Target: Polymerase nucleotidyl transferase domain-containing protein from Coriobacteriales, possibly a single domain: MLQISTIRDAASRTAQKHGLAKVTLFGSHAQGDADDTSDVDLVIETSAPLGFARGAIYNELEQELGCPVDLIFGASNLYPFVRETYDREGVTLYEA

Starting antibody Fv, with heavy (HC) and light (LC) chains each numbered sequentially: VH: QITLKESGPTLVKPTQTLTLTCTFSGFSLKTVLLLISWIRQPPGKALEWLASINYEDKKFYNPSLKSRLTVTKDTSKNQVVLTMTNMDPVDTATYYCARRKNRRLDYWGQGTLVTVSS VL: DIQMTQSPSSLSTSVGDRVTITCRASQDIGLNLAWYQQKPGKAPKLLIYDADLLESGVASRFSGSGSGTDFTFTISSLQPEDVATYFCQQSYEVPATFGQGTKLEIK

This is the structural model for those sequences.
């Protein structure tokens, strides 16, 4: 089972490389009920548009973690009812 | 392996109520990110979203059809049920269930054609 | 509701050609646009989400671009298996709405 500390280390390296403002863990891994088929769900905040770097971030994180990763670029891109749970249950992994 | 499959009648008479069941496997409806959605496609026409439901029983309906639609779930069976009242021949369509992850529909069932005629 | 206007409605071209399909939203939707492929008799398949992110397992000849109200879907080199109808979908607000589709054929 992938540990949050491992996810934090990978997210921090990628965030520093790409100048990300914040990375927040969310979903089943943050809730503690992930299984072998669970994606790693991350919400990424940036201070500037990422452009083509979004694809590179996906590839780097999936390679480092060895499991599927789902990225949401900006908490504003969550539906309102998802945003409530994100605000309550999100685990900050990195903040610049 | 993620799958979804629609089941229910393929022929319905006008004014009758349609009930369709989506049975899914390979994932659990256990996070707020995931919804089961119903979408239909009349022959040769655009897709039309109907309804969605998440694990907390939060339900969303297309406002143009809301008075005719009910979506419910049975998580112990990995099933979601759509009910659509007062069927009319214009409701003839292929009905799909699909998994929604936040803002995208990433896995779809094969669909079931429902014909509404006398 | 947000209207999605897609063009062209149909397109016939040759294997190896670059294909471009456009989608216009009736209001600013940021990057909240997905593209789907639907082959005859089959369910739609997600290709691109968030305007330009390729879904896992999708061939790299497919790409998307745009933001706000104007979006473009591109096949860099058309292959025979790409014969399908392509739809855009806004994911900005409920109800999700779809373009009317572009039927792509090979000459």
């Amino acid at each position: 089972m992938l540990q949050i500390s491992t996810i934090r280390d990978a997210a921090s390296r990628t965030a520093q490389k790409h100048g990300l403002a914040k990375v927040t863990l969310f979903g089943s891994h943050a809730q503690g009920d992930a299984d072998d088929t669970s994606d790693v769900d991350l919400v990424i905040e940036t201070s500037a548009p990422l452009g083509f770097a979004r694809g590179a971030i996906y590839n780097e994180l999936e390679q480092e973690l060895g499991c599927p990763v789902d990225l949401i670029f900006g908490a504003s891109n969550l539906y309102p009812f998802v945003r409530e749970t994100y605000d309550r249950e999100g685990v900050t992994l990195y903040e610049a | 392996q993620i799958t979804l499959k629609e089941s229910g009648p393929t022929l319905v008479k006008p004014t009758q109520t349609l009930t369709l069941t989506c049975t899914f496997s390979g994932f659990s409806l256990k996070t707020v990110l995931l919804l089961i959605s119903w979408i239909r496609q009349p022959p040769g026409k655009a897709l039309e979203w109907l309804a969605s439901i998440n694990y907390e029983d939060k339900k969303f309906y297309n406002p143009s059809l809301k008075s005719r639609l009910t979506v419910t779930k049975d998580t112990s069976k990995n099933q979601v049920v759509l009910t659509m009242t007062n069927m009319d021949p214009v409701d003839t369509a292929t009905y799909y269930c699909a998994r929604r992850k936040n803002r995208r529909l990433d896995y779809w069932g094969q669909g079931t054609l429902v014909t509404v005629s006398s | 509701d947000i209207q999605m206007t897609q063009s062209p409605s149909s397109l016939s071209t040759s294997v190896g050609d670059r294909v471009t399909i456009t989608c216009r939203a009736s209001q600013d939707i940021g990057l909240n646009l997905a593209w789907y492929q639907q082959k005859p008799g089959k369910a739609p398949k997600l290709l691109i989400y968030d305007a330009d992110l390729l879904e896992s397992g999708v061939a790299s000849r497919f790409s998307g671009s745009g933001s706000g109200t104007d979006f473009t879907f591109t096949i860099s080199s058309l292959q025979p298996e790409d014969v399908a109808t392509y739809f855009c979908q806004q994911s900005y607000e409920v109800p999700a709405t779809f373009g009317q589709g572009t039927k792509l054929e090979i000459k």

All structures and binding effects described here are computational predictions, not measurements.

## Trial 1

HC p.Leu33Lys is predicted to impair binding. The CDR-H1 leucine rests against target Phe26 and Asp41, whereas the variant cannot be placed reliably. Despite the nearby acid, this site may favor leucine's nonpolar shape over a charge.

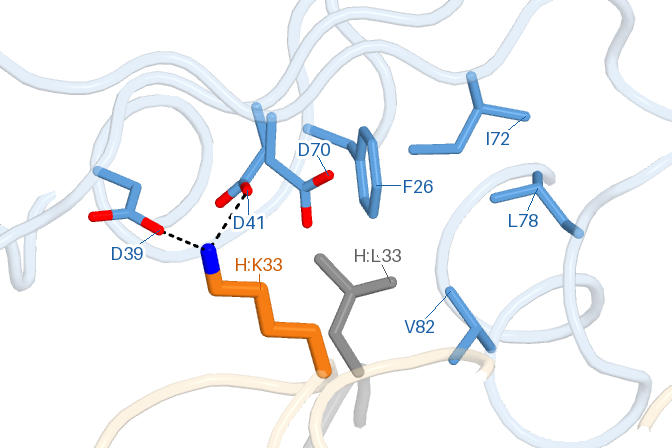
HC p.Leu33Lys, with the old side chain in gray, the new in orange, and target residues including Phe26 and Asp41 in blue. Only one of the repeated predictions is pictured each time, with dashes for its possible hydrogen bonds; the text counts only contacts that most of the models share.

## Trial 2

With HC p.Leu33Val, predicted affinity decreases. No dependable model of the complex emerges. Valine is also nonpolar, but may be too short to reproduce leucine's contacts with target Phe26 and Asp41.

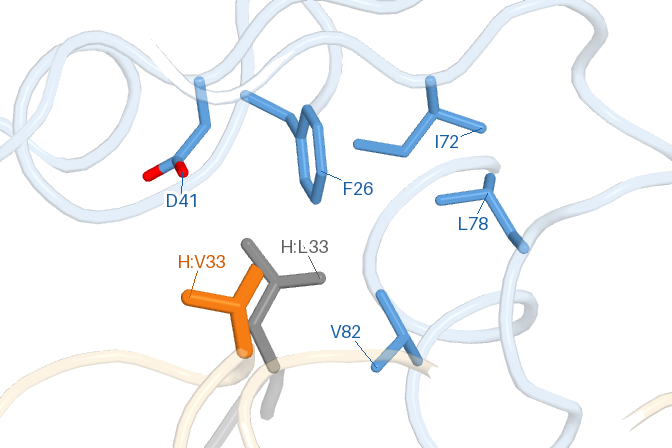
HC p.Leu33Val beside target Phe26, Asp41 and Val82.

## Trial 3

LC p.Leu53Trp leaves predicted binding about the same and is not retained. In CDR-L2, leucine contacts target Arg54 and Phe73, while tryptophan lies against Arg54, Gly55 and Tyr58, apparently an even exchange.

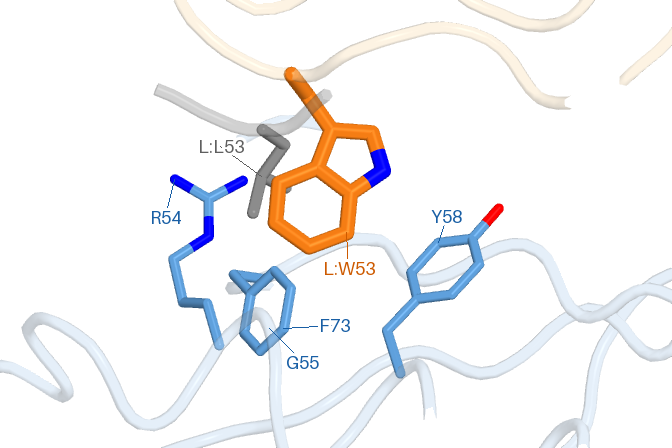
LC p.Leu53Trp with target Arg54, Gly55, Tyr58 and Phe73.

## Trial 4

HC p.Asn102Met + p.Arg103Glu is expected to be a much weaker binder. Both original CDR-H3 residues hydrogen-bond to the backbone of target Asn77, and the asparagine also contacts target Leu78. The variant's position is uncertain. Removing side-chain donors and reversing a charge could each contribute.

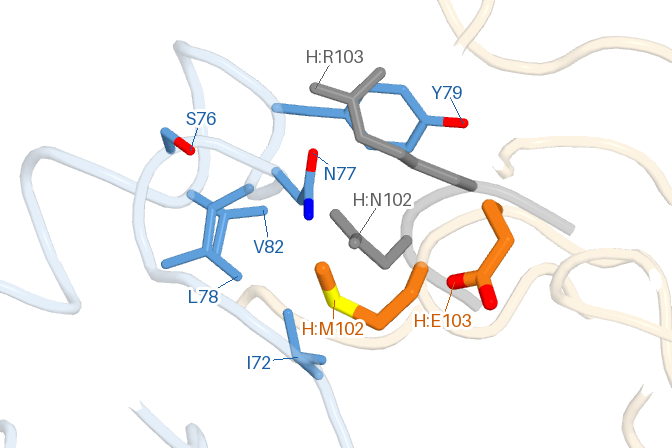
HC p.Asn102Met + p.Arg103Glu near target Asn77, Leu78 and Tyr79.

## Trial 5

HC p.Leu33Phe + LC p.Leu53Ser is predicted to bind worse. Its contacts cannot be assigned reliably. Phenylalanine may crowd target Phe26, and serine offers less surface to target Arg54 and Phe73, but the two effects are not separated.

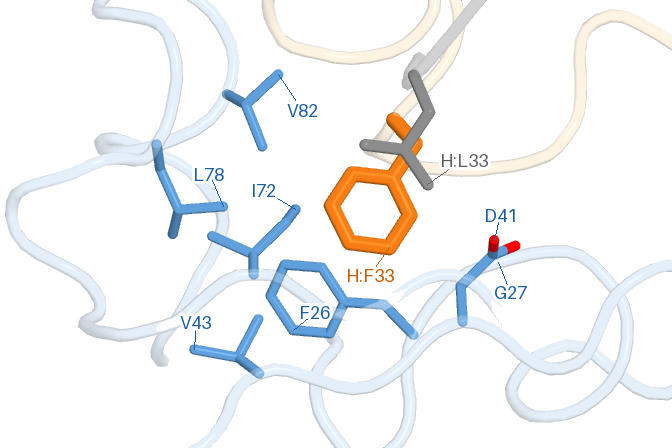
HC p.Leu33Phe among target Phe26, Asp41 and Ile72.

## Trial 6

HC p.Arg103Leu + LC p.Ser91Phe is predicted to bind more weakly. Leucine's side chain cannot hydrogen-bond to target Asn77 as arginine can, and phenylalanine adds bulk where serine only grazes target Tyr79. With no trustworthy structure, either change could be responsible.

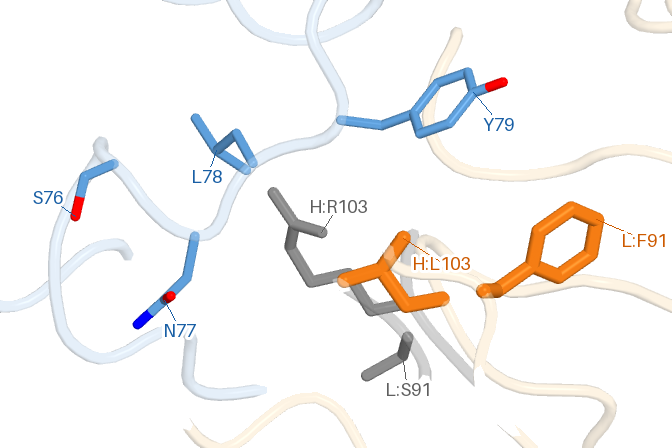
HC p.Arg103Leu + LC p.Ser91Phe beside target Ser76 to Tyr79.

## Trial 7

After LC p.Asn32Thr, predicted affinity is essentially unchanged. Both polar side chains make only marginal contact with target Asn77, so little seems to be at stake in this baseline.

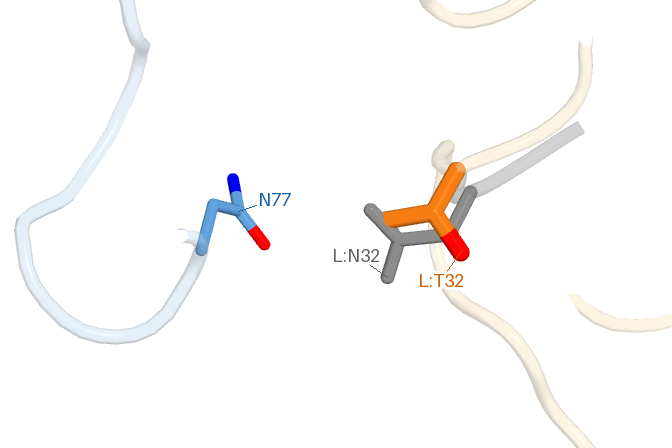
LC p.Asn32Thr next to target Asn77.

## Trial 8

LC p.Asp50Gly is predicted to bind about as well as the baseline, which remains the starting design. The hydrogen bond to target Arg54 comes from this residue's backbone, so glycine preserves it. HC Asn102 loses its contacts with target Asn77 and Leu78 at no evident cost.

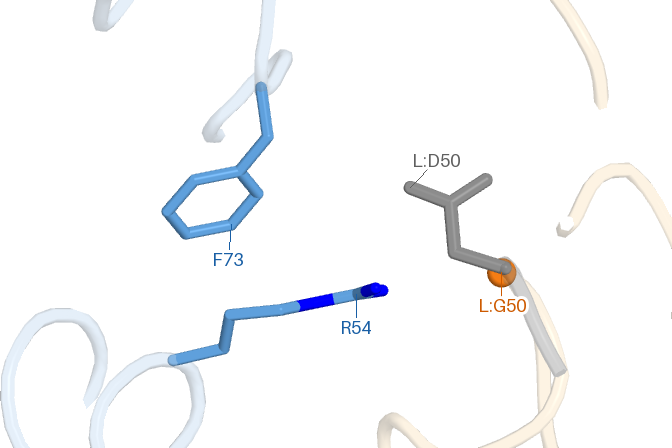
LC p.Asp50Gly with target Arg54 and Phe73.

## Trial 9

HC p.Thr31His + p.Arg100Leu is predicted to improve binding, and both changes enter the baseline. Threonine rests against target Ser28, whereas histidine hydrogen-bonds to Asp41 and Asp70 on the target's strands. Leucine keeps little of arginine's contact with target Tyr79. HC Asn102 also lets go of target Asn77 and Leu78, and LC Leu53 of target Phe73. Pairing histidine's ring nitrogens with carboxylates plausibly outweighs these losses, although neither change is tested alone.

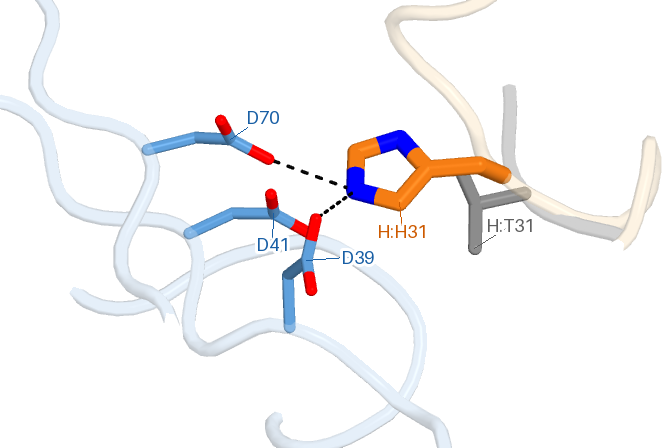
HC p.Thr31His with target Asp39, Asp41 and Asp70, the old binder superimposed on the new pose.

## Trial 10

With HC p.Phe60Val + LC p.Asp52Gln, predicted affinity decreases from the new baseline. Valine still contacts target Phe81, but neutral glutamine trades the salt bridge to target Arg54 for glancing contacts, and LC Asp50 loses its bond to that arginine. New polar links from HC Tyr55 and Glu56 to target Gln31, Thr85 and Arg88 apparently fail to compensate. Valine's smaller surface may also matter.

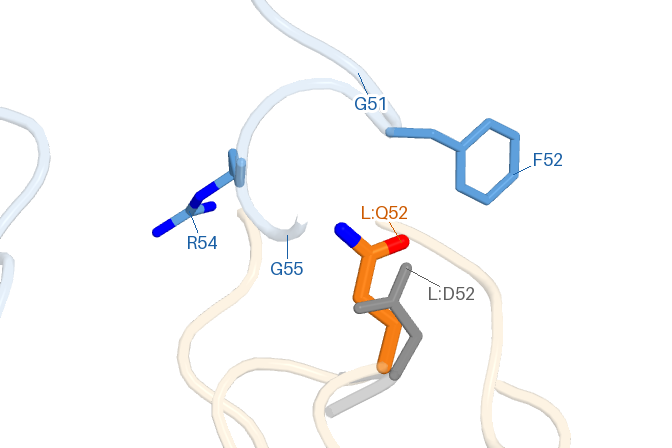
LC p.Asp52Gln near target Gly51, Phe52 and Arg54, the old binder superimposed on the new pose.

## Trial 11

HC p.Arg103Tyr + LC p.Val94Leu has no clear effect on predicted binding, and the baseline stands. Arginine bonds to the target backbone at Asn77, while tyrosine does so at Tyr79 and also contacts target Ile72. Either LC residue meets target Tyr79, and HC Lys30 gains a salt bridge to target Asp33. The exchanges appear to balance.

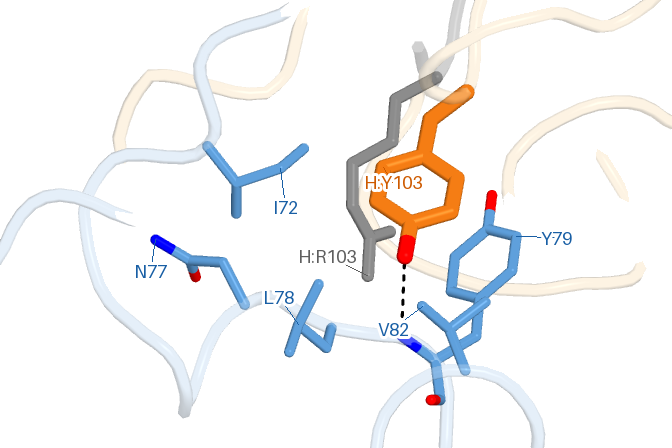
HC p.Arg103Tyr among target Ile72, Asn77 and Tyr79.

## Trial 12

HC p.Leu33His + p.Asn102Val is predicted to impair binding severely. In the baseline, leucine touches target Phe26, Asp70 and Val82, while asparagine hydrogen-bonds to target Tyr58 and the Leu71 backbone. The variant has no reliable placement. Adding polarity at the first site and removing it at the second may both be unfavorable.

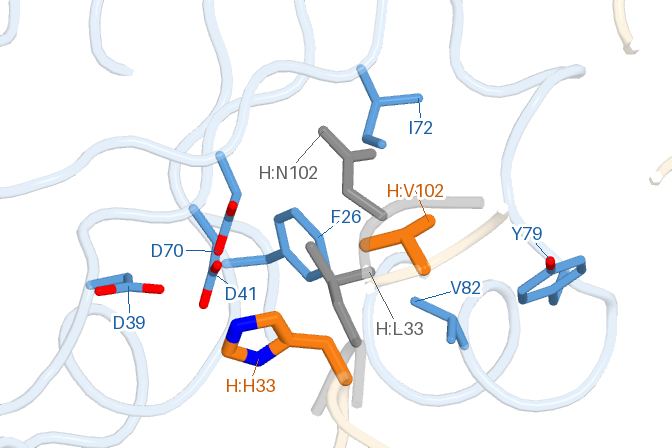
HC p.Leu33His + p.Asn102Val overlaid on the earlier design's pose, with target Phe26, Asp70 and Ile72.

## Trial 13

HC p.Asn54Tyr is predicted to bind much more tightly and becomes the baseline. The CDR-H2 asparagine scarcely reaches Phe81 on a target helix, whereas tyrosine sits against it. HC Val32 also gains contact with target Gly27. The broad aromatic ring probably helps cover the nonpolar surface of Phe81.

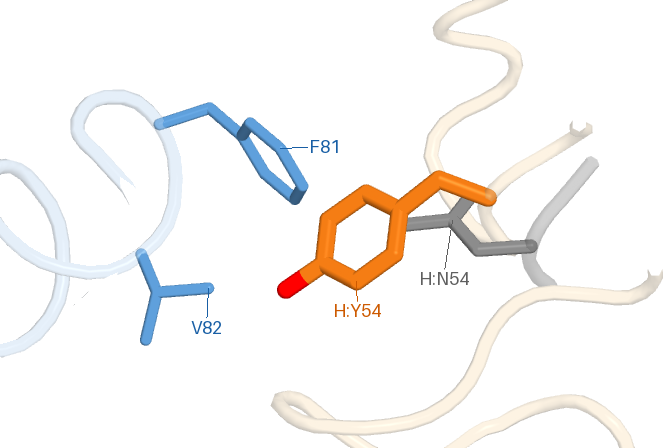
HC p.Asn54Tyr beside target Phe81 and Val82.

## Trial 14

Predicted affinity after HC p.Leu100Trp decreases sharply. Leucine only brushes target Tyr79 and the variant's arrangement is unresolved, so the contacts do not explain the result. The rigid indole may simply not fit.

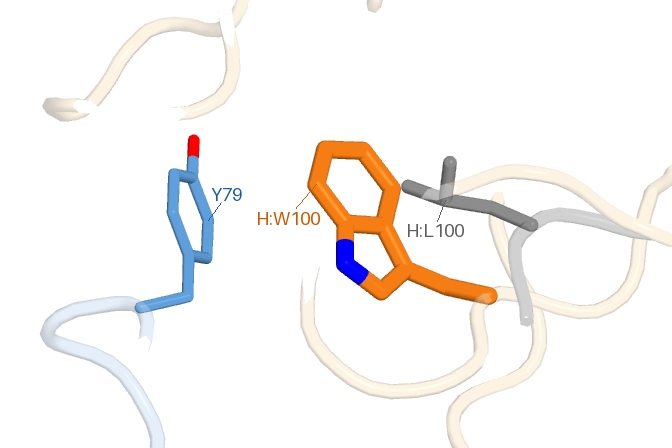
HC p.Leu100Trp next to target Tyr79.

## Trial 15

HC p.Val32Pro is expected to be a far weaker binder. Proline keeps valine's contacts with target Phe26 and Gly27 and adds Gln31 and Thr85, while HC Glu56 gains a salt bridge to target Arg88. However, HC His31 and Leu33 disengage from target Asp70, and LC Asn32 loses a hydrogen bond to target Asn77. Proline's constrained backbone may reshape CDR-H1 at the expense of more valuable interactions.

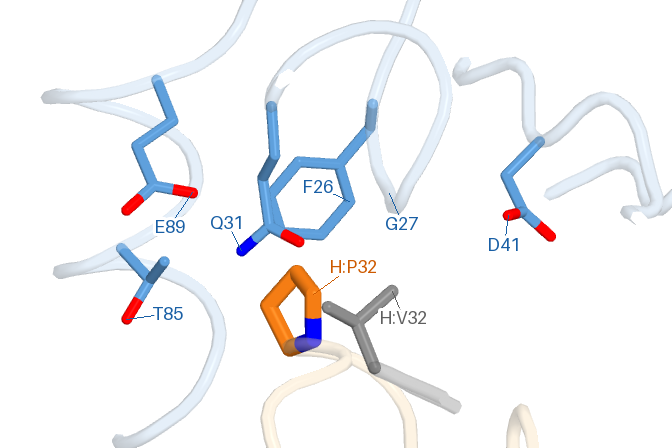
HC p.Val32Pro with target Phe26, Gly27, Gln31 and Thr85.

## Trial 16

HC p.Val32Pro + p.Glu56Asp is predicted to bind worse than the baseline. Proline makes the same contacts as before, and HC His31 and Leu33, now joined by Asn102, lose target Asp70. Neither the baseline glutamate nor the new aspartate engages the target steadily, leaving it unclear why the penalty is smaller than with proline alone.

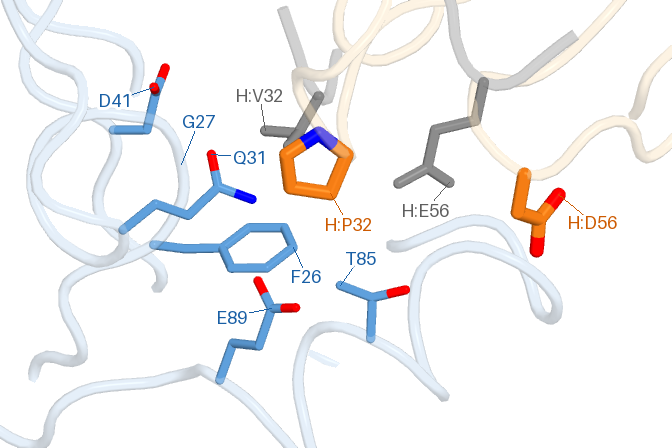
HC p.Val32Pro + p.Glu56Asp with target Phe26, Gln31 and Thr85.

## Trial 17

HC p.Tyr54Asp is predicted to bind much more weakly. It removes the ring that lies against target Phe81, and no credible binding geometry emerges. As asparagine also fares far worse than tyrosine here, small polar or charged groups seem poorly suited to this surface.

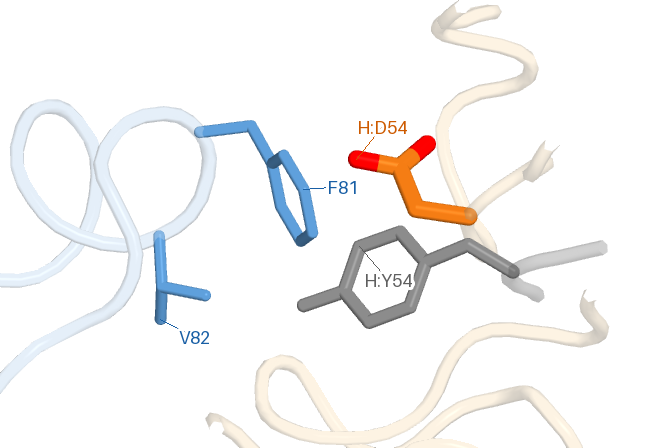
HC p.Tyr54Asp beside target Phe81 and Val82.

## Final design and target preferences

The best design carries HC p.Thr31His + p.Asn54Tyr + p.Arg100Leu. It is predicted to bind far better than the start, with moderate confidence in the modelled interface.

Final sequence: VH: QITLKESGPTLVKPTQTLTLTCTFSGFSLKHVLLLISWIRQPPGKALEWLASIYYEDKKFYNPSLKSRLTVTKDTSKNQVVLTMTNMDPVDTATYYCARLKNRRLDYWGQGTLVTVSS VL: DIQMTQSPSSLSTSVGDRVTITCRASQDIGLNLAWYQQKPGKAPKLLIYDADLLESGVASRFSGSGSGTDFTFTISSLQPEDVATYFCQQSYEVPATFGQGTKLEIK

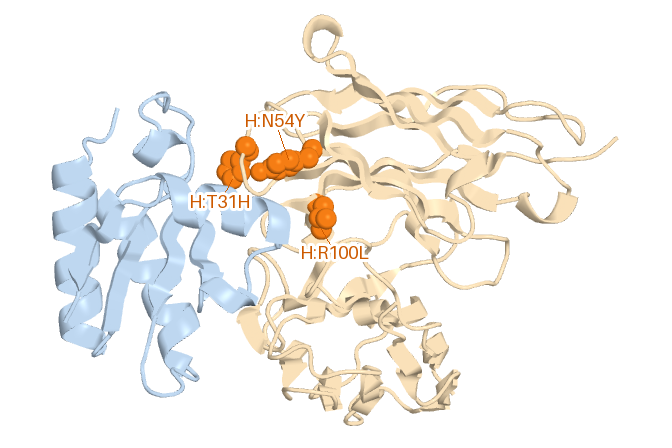
The final complex, with the target in pale blue, the binder in pale orange and side chains differing from the start as orange spheres.

The predictions most clearly favor an aromatic side chain, tyrosine, at HC position 54, joining HC Leu35, Lys58, Phe60 and LC Val94 around target Phe81. They also favor donors and positive charges facing the target's acids: HC His31 at Asp41 and Asp70, introduced together with HC Leu100, and the unvaried HC Lys101 at Asp39 and Asp70. Against target Phe26, they prefer aliphatic HC Val32 and Leu33.

Evidence from paired changes supports keeping hydrogen-bonding side chains at HC positions 102 and 103, and acidic LC Asp52 opposite target Arg54. LC positions 32, 50 and 53 tolerate the single changes tried in the starting design. The predictions disfavor proline at HC position 32, replacement of HC Leu33, aspartate at HC position 54 and tryptophan at HC position 100.